Nanobody variants against a DNA primase/polymerase domain

The target is a protein containing a bifunctional DNA primase/polymerase N-terminal domain, and the sequence used here may cover only one domain of it.

Target sequence: MKSFPAALAERPRWVRRTAAKRPITTRWQPASSTDPATWTTYEAAKSSSAGAGLGFVLGDGIGCWDLDHCISDGVLAPWAREFIEGFGFPILVEVSQSGEGVHVFVEAPEGPGRVIRDGERCIEFYSTGRYIAVTGNKLKL

Starting nanobody sequence: QLQLVESGGGLVQAGGSMRLSCAASRNIADFAVGWHRQAPGKQRELVAKIEGETTGYLDSVKGRFTISRDNTKNTVYLQMNSLKVEDTAVYYCAALDTDTMRLYWGQGTQVTVSS

In silico complex, binder last:
């Protein structure tokens, strides 16, 4: 079983998700990235068979950079490598479910999201109001 | 359109001190700046960062290394004290434009710590 860093695992911000990446509770009910009553502990979410996997709800000092379209045929794009190397002390760097993207979890205050589209780079950042369909597939550089 | 040039590296005995400088071709007061290092056969790692007045350090260098900046000279420094052989690496300056999230790298300066 893949494990997650304590910074994520100790927070009660976990949900299940469908194959279509819709967040759900451990009882197959809709979950919301803005309704804490629909979140649970890591252990409860991990032990549940609901849906197709796990999600983590961003907030409480945890944000995530979502690098899209940066892995092709198992090869990490040079721009993404530079982006990841430029971050100070990421909590977790994992490959997305599609295998084509990367999630970079960082400490960050809650604030507005960002979207960057320039040249080859497809980057989003969220630190509240969103969840991430996590994989635990750590990226090796 | 940003150039970074590192200087100050060289050979130093263990226990010694050295100061690296990273000169920027323009004002970087609003950039997040970091010092990274890459030892032979290892992955590049961040050792110190500064954004505004906030600093952060790799655990293995805390208390020995200090990052600082002089915005009037567009320069960021890394003061390295109590150097150890394992600090031997090429040290790179990197500056992140926090508005665009573009990262600029210098070419590096070699630091060699002899026992």
């Amino acid at each position: 079983m893949k494990s997650f860093p304590a910074a994520l695992a100790e927070r009660p911000r976990w949900v299940r998700r469908t194959a279509a990446k819709r967040p759900i509770t451990t009882r197959w009910q809709p979950a919301s990235s803005t309704d804490p009553a629909t979140w649970t502990t890591y252990e409860a979410a991990k032990s549940s068979s609901a849906g197709a996997g796990l999600g983590f709800v961003l907030g409480d000092g945890i944000g995530c950079w979502d690098l899209d379209h940066c892995i092709s045929d198992g090869v990490l794009a040079p721009w993404a490598r530079e982006f990841i190397e430029g971050f100070g002390f990421p909590i977790l760097v994992e490959v997305s479910q599609s295998g084509e993207g990367v999630h970079v979890f960082v400490e960050a205050p809650e604030g507005p999201g960002r979207v960057i589209r320039d040249g080859e780079r497809c980057i989003e950042f969220y630190s509240t109001g969103r969840y991430i369909a996590v994989t635990g597939n750590k990226l090796k550089l | 359109q940003l150039q970074l040039v590192e200087s100050g590296g060289g050979l130093v005995q263990a226990g010694g001190s050295m100061r690296l400088s990273c000169a920027a071709s323009r004002n970087i007061a609003d950039f997040a700046v970091g010092w990274h290092r890459q030892a032979p056969g290892k992955q590049r790692e961040l050792v110190a960062k500064i954004e505004g007045e906030t600093t952060g350090y790799l655990d293995s260098v805390k208390g020995r290394f200090t990052i600082s900046r002089d915005n009037t000279k567009n320069t960021v420094y890394l003061q390295m004290n109590s150097l150890k052989v394992e600090d031997t690496a090429v040290y790179y300056c990197a500056a992140l434009d926090t508005d665009t999230m573009r990262l600029y790298w210098g070419q590096g300066t070699q630091v060699t710590v002899s026992s």

The site on the target combines a helical stretch (E82, F83, E85, G86), the loop that follows it (F87, G88, F89), strand residues (W65, E107, R114, I116, D118, R121) and the terminal L141. Numbering runs sequentially along each chain and follows no antibody scheme. All structures and outcomes here are computed predictions, and binding has not been measured.

Each round edits the parent sequence, meaning the best design so far, and is judged against it. Edits are always in the binder.

Round 1. With Y57→I/M101→S, predicted affinity falls. In the parent sequence, M101 in CDR3 rests against the target's W65, F83 and I116 and makes a backbone hydrogen bond to R121, while Y57 in CDR2 only grazes the target's F89. The variant cannot be placed reliably, so its contacts are unknown. Small, polar serine probably suits that hydrophobic patch poorly, but the two edits cannot be separated. Neither is kept.

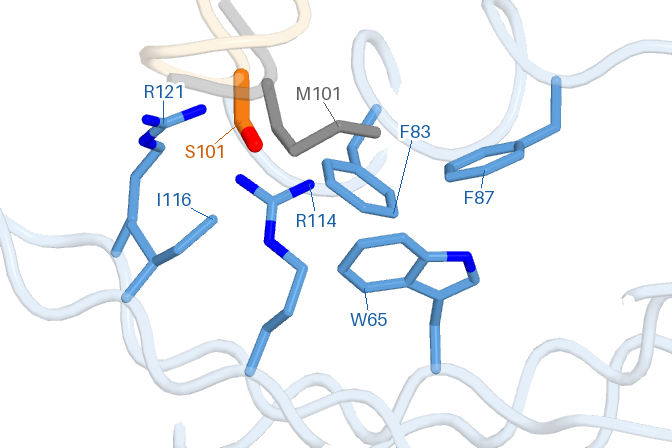
M101→S overlaid on the earlier design's pose near target W65, F83 and I116, with the old side chain gray, the new one orange and target residues blue. These views use one predicted model apiece and draw its polar contacts as dashes; only those that persist from model to model count as bonds in the text.

Round 2. The edits are L58→A/M101→F, and the modelled interaction gets weaker. L58 in CDR2 normally lies against the target's F89, so two hydrophobic contact points change at once, and no dependable arrangement of the complex emerges. A rigid ring may fit badly where flexible methionine sits, although this round alone cannot assign the blame. The parent sequence stands.

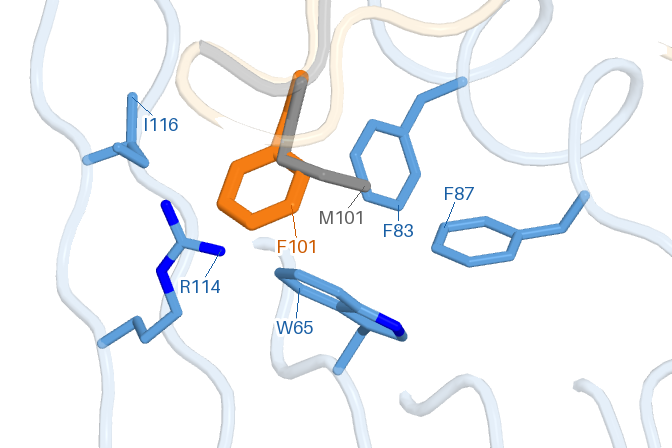
M101→F beside target W65, F83, F87 and I116.

Round 3. M101→D on its own lowers predicted affinity. Again the binding geometry is too uncertain to read, but here position 101 alone is responsible. Burying a carboxylate against the target's W65, F83 and I116 would strip it of water with little compensation, a likely reason for the loss. Methionine stays.

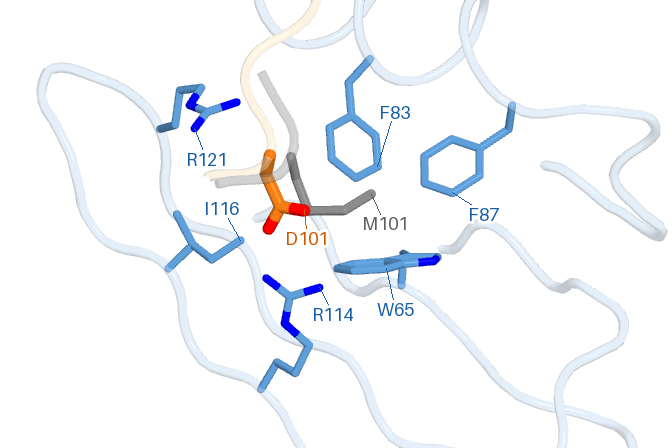
M101→D overlaid on the earlier design's pose, with target W65, F83, I116 and R121.

Round 4. After L96→T in CDR3, the modelled interaction gets much stronger. Leucine has no consistent target contact, and threonine only brushes the target's G86, so direct contact explains little. Elsewhere, the binder's K49 now sits against target G88, and its framework W105 against target E85. The smaller, more polar side chain may let the surrounding surface settle closer. This variant becomes the parent sequence.

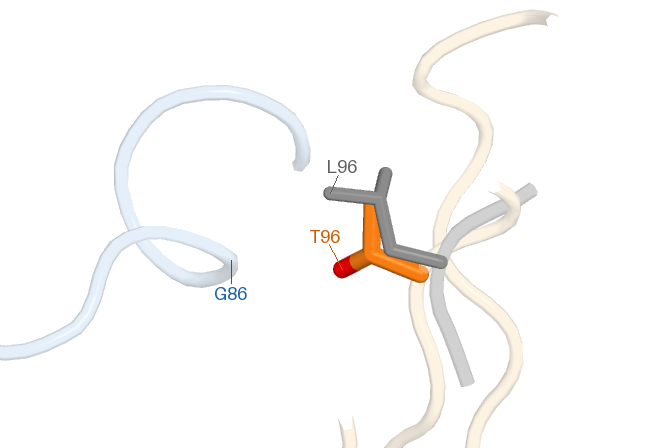
L96→T next to target G86.

Round 5. Predicted affinity rises with K49→N/D99→E. In CDR2, K49 touches the target's G88 and F89 and hydrogen bonds to the G88 backbone, whereas asparagine retains only the packing against G88. In CDR3, E99 keeps the backbone hydrogen bond that D99 makes to target R114. These contacts do not explain the gain, and this round cannot credit either edit separately. Both are carried forward.

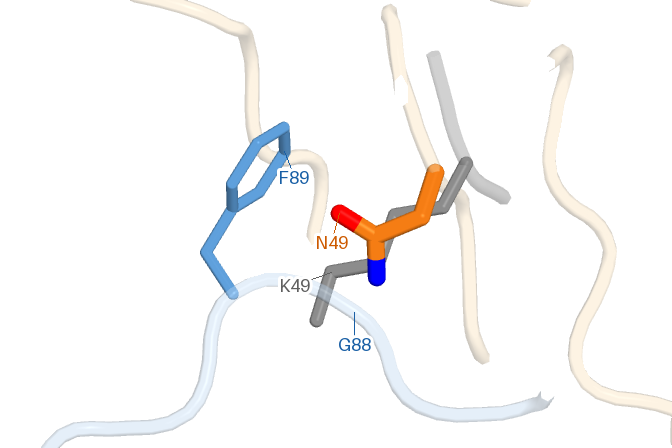
K49→N alongside target G88 and F89.

Round 6. M101→Q/R102→L weakens the modelled interaction. Glutamine, similar in length to methionine, still reaches the target's W65, F83 and I116, but misses F87, which M101 now touches. Leucine at 102 stays against target R121 and gives up arginine's salt bridge to D118. Either a polar amide in hydrophobic surroundings or the missing charge pair could be costly. Both edits are dropped.

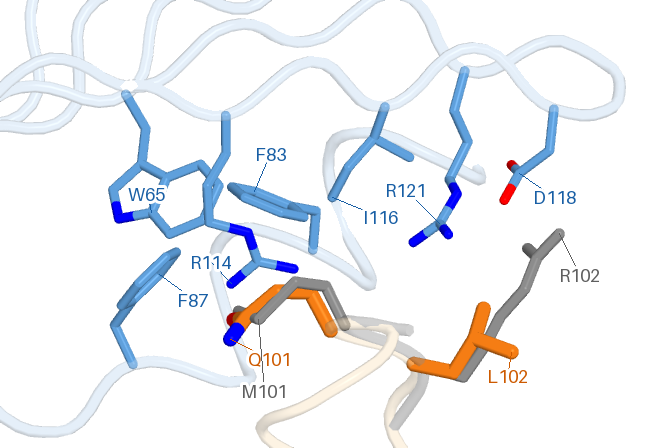
M101→Q/R102→L among target W65, F83, F87, I116, D118 and R121.

Round 7. T98→S leaves predicted affinity about the same. This CDR3 position makes a backbone hydrogen bond to the target's R114 with either residue. A main-chain bond has no direct need for threonine's extra methyl group, which plausibly explains the tolerance. The parent sequence keeps T98.

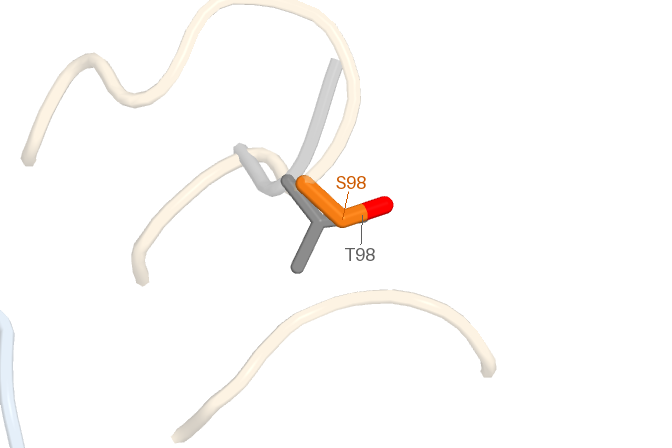
T98→S, with no target residue near enough to be drawn.

Round 8. With G56→K in CDR2, the modelled interaction gets stronger. Glycine hardly reaches the target's F89, while lysine lies against it and forms a salt bridge with target E107. Both parts of lysine appear useful: its hydrocarbon stem can cover an aromatic ring while its charged tip meets a carboxylate. K56 joins the parent sequence.

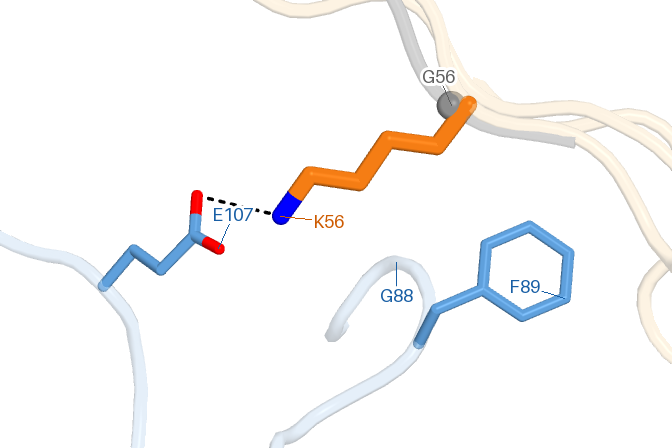
G56→K with target G88, F89 and E107.

Round 9. L58→A, now tried alone, makes little difference to predicted affinity. Alanine still contacts the target's F89, so leucine's extra bulk seems dispensable. This points to M101→F as the likelier cause of the loss in round 2, although the parent sequence has changed since then. L58 is retained.

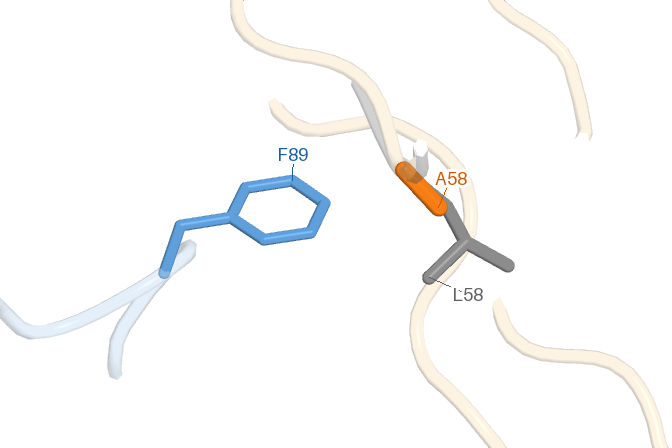
L58→A beside target F89.

Round 10. Under T100→I/L103→T, both in CDR3, predicted affinity falls. Position 100 keeps its backbone hydrogen bond to the target's R121. L103 spans E82, E85 and G86 on the target helix, but the shorter threonine reaches only G86. Reduced coverage of the helix is a reasonable explanation, though a cost from isoleucine cannot be excluded. Neither edit is adopted.

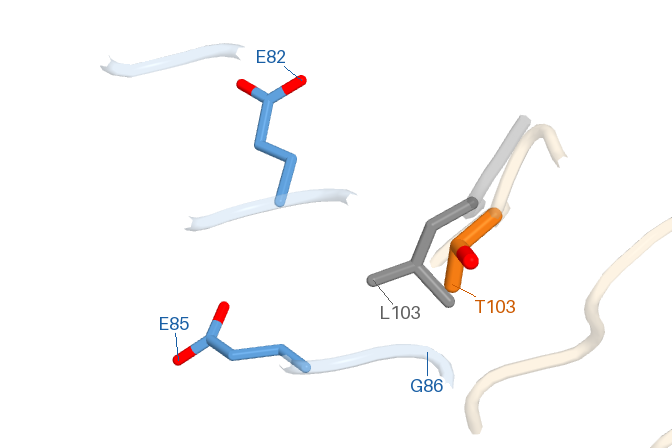
L103→T near target E82, E85 and G86.

Round 11. The modelled interaction holds roughly steady with R102→Y. Tyrosine remains against the target's R121 and loses the salt bridge to D118, but it also removes a positive charge from beside R121. The lost attraction and the relieved repulsion may offset each other. Since this salt bridge looks optional, suspicion for round 6 shifts toward M101→Q, although leucine need not behave like tyrosine. R102 stays.

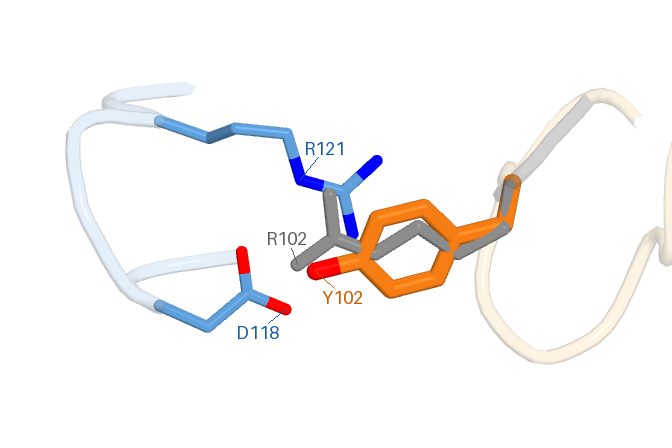
R102→Y with target D118 and R121.

Round 12. N49→K restores the starting residue, and predicted affinity falls sharply. In the current parent sequence, asparagine nestles against the target's G88 and F89, whereas lysine only skims G86 and F87. The binder's T96 also loses a hydrogen bond that it has by now formed to the target's G86 backbone. The long, charged side chain seems to disturb the close fit along this loop, which suggests that K49→N contributes to the gain in round 5. N49 is kept.

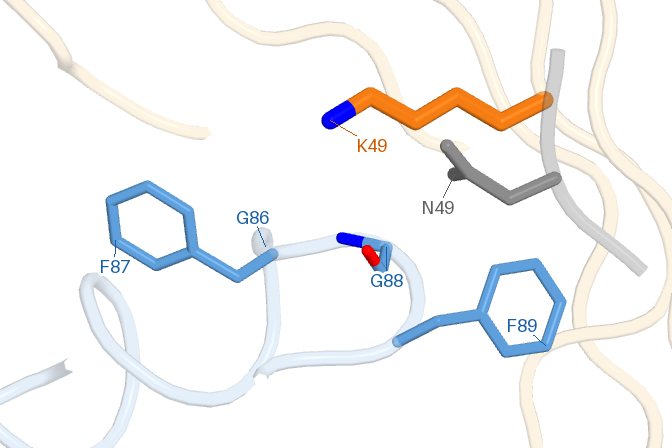
N49→K along target G86, F87, G88 and F89.

Round 13. L103→F makes the modelled interaction much weaker. The ring contacts the target's E82, F83 and G86, exchanging leucine's E85 contact for F83. Meanwhile, binder T96 loses its hydrogen bond to G86, and binder W105 comes away from E85. The bulkier residue probably props its neighbors off the helix. Together with round 10, this suggests that leucine is near the preferred size, and it remains in place.

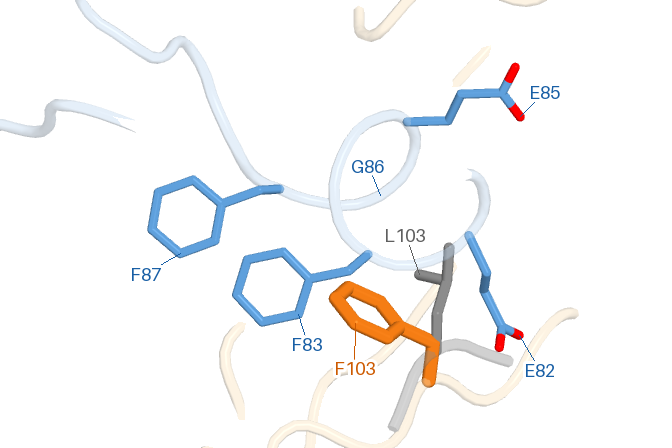
L103→F beside target E82, F83, E85 and G86.

Round 14. Predicted affinity is essentially unchanged by Y57→E. Tyrosine and glutamate each make only glancing contact with the target's F89. Tolerance of such a different side chain suggests that position 57 is peripheral, and that M101→S is the more likely source of the loss in round 1. The edit is not carried forward.

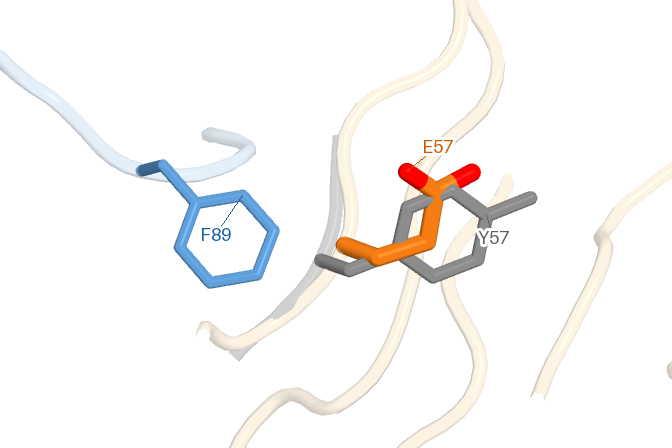
Y57→E near target F89.

Round 15. With L58→M, the modelled interaction is about as strong as before. Methionine leans on the target's F89, as leucine and alanine do. This contact apparently accepts nonpolar side chains of several sizes and shapes. The parent sequence is unchanged.

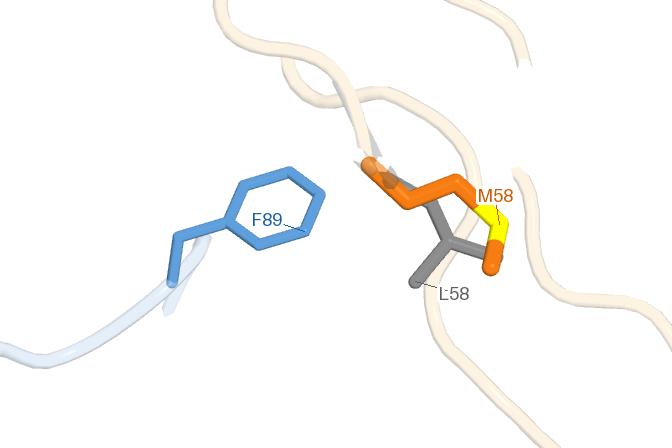
L58→M next to target F89.

Round 16. K56→I brings a large fall in predicted affinity. Isoleucine preserves contact with the target's F89 but cannot form the salt bridge to E107. The losses spread: binder N49 leaves target G88, T96 loses its hydrogen bond to G86, and M101 no longer reaches F87. As both glycine and isoleucine fare worse than lysine, the charge pair probably helps seat the whole binder, though isoleucine's branched shape may also interfere. K56 stays.

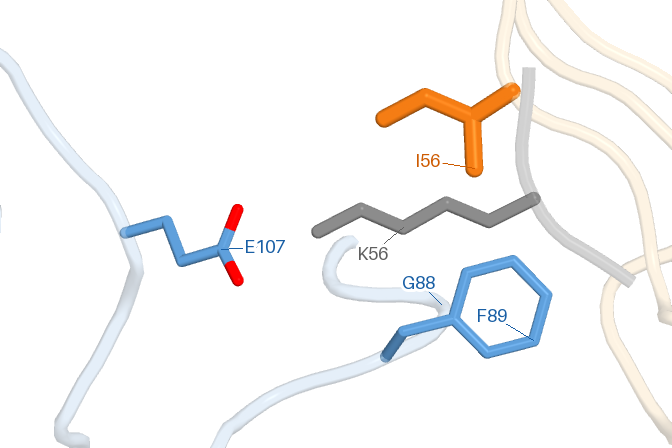
K56→I with target G88, F89 and E107.

Round 17. After M101→G, the modelled interaction gets far weaker. Methionine's packing against the target's W65, F83, F87 and I116 gives way to faint contact with F83 and R121. Binder E99 loses its backbone hydrogen bond to target R114, and binder R102 parts from D118 and R121. New packing between binder T96 and target G86 does not compensate. Glycine likely leaves the hydrophobic patch uncovered and also loosens CDR3. The edit is discarded.

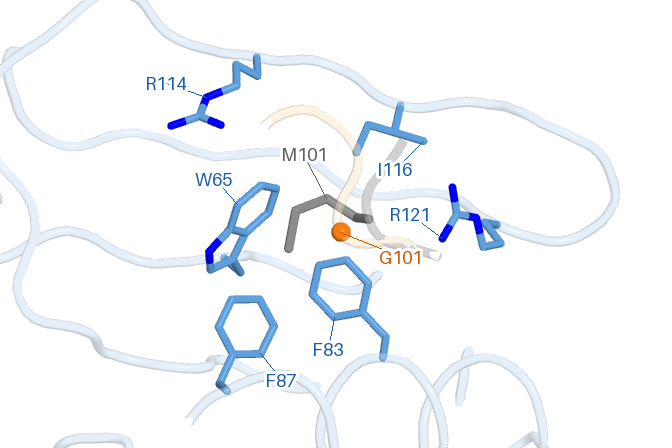
M101→G among target W65, F83, F87, R114, I116 and R121.

The best design overall is the parent sequence established in round 8. It carries K49→N/G56→K/L96→T/D99→E, and its predicted affinity is far higher than that of the start.

Final sequence: QLQLVESGGGLVQAGGSMRLSCAASRNIADFAVGWHRQAPGKQRELVANIEGETTKYLDSVKGRFTISRDNTKNTVYLQMNSLKVEDTAVYYCAATDTETMRLYWGQGTQVTVSS

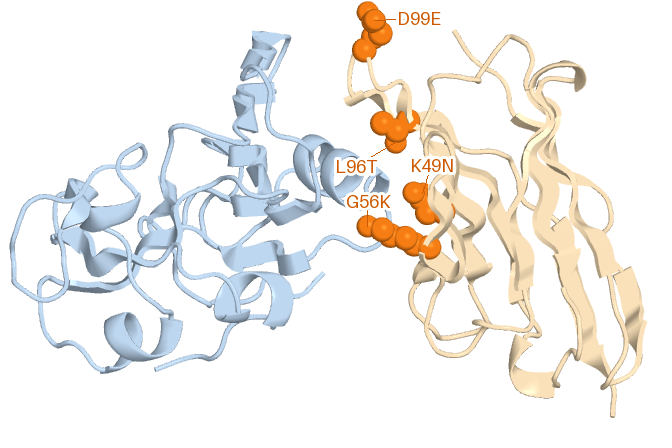
The whole final complex, with the target pale blue, the binder pale orange and side chains that differ from the start as orange spheres.

Against this target, the predictions favor a flexible hydrophobic side chain at binder position 101, covering the target's W65, F83, F87 and I116. Methionine leads every variant tried there, though only aspartate and glycine are tested alone. They also favor lysine at 56 to reach target F89 and E107, leucine at 103 along the helix, and compact polar residues near target G86 to F89, namely asparagine at 49 and threonine at 96.

Binder positions 98 to 100 supply backbone hydrogen bonds to target R114 and R121, so loop shape may matter more there than side-chain identity. Positions 57, 58, 98 and 102 tolerate the single edits tried. In the framework, Q43 hydrogen bonds to the target's L141 backbone, R44 pairs with E85, L46 covers G88 and F89, and W105 meets E85, but no edit tests their importance.

The predictions argue against putting an acidic residue at 101 or removing its side chain, losing the charged lysine at 56, and crowding the helix and loop with lysine at 49, leucine at 96 or phenylalanine at 103.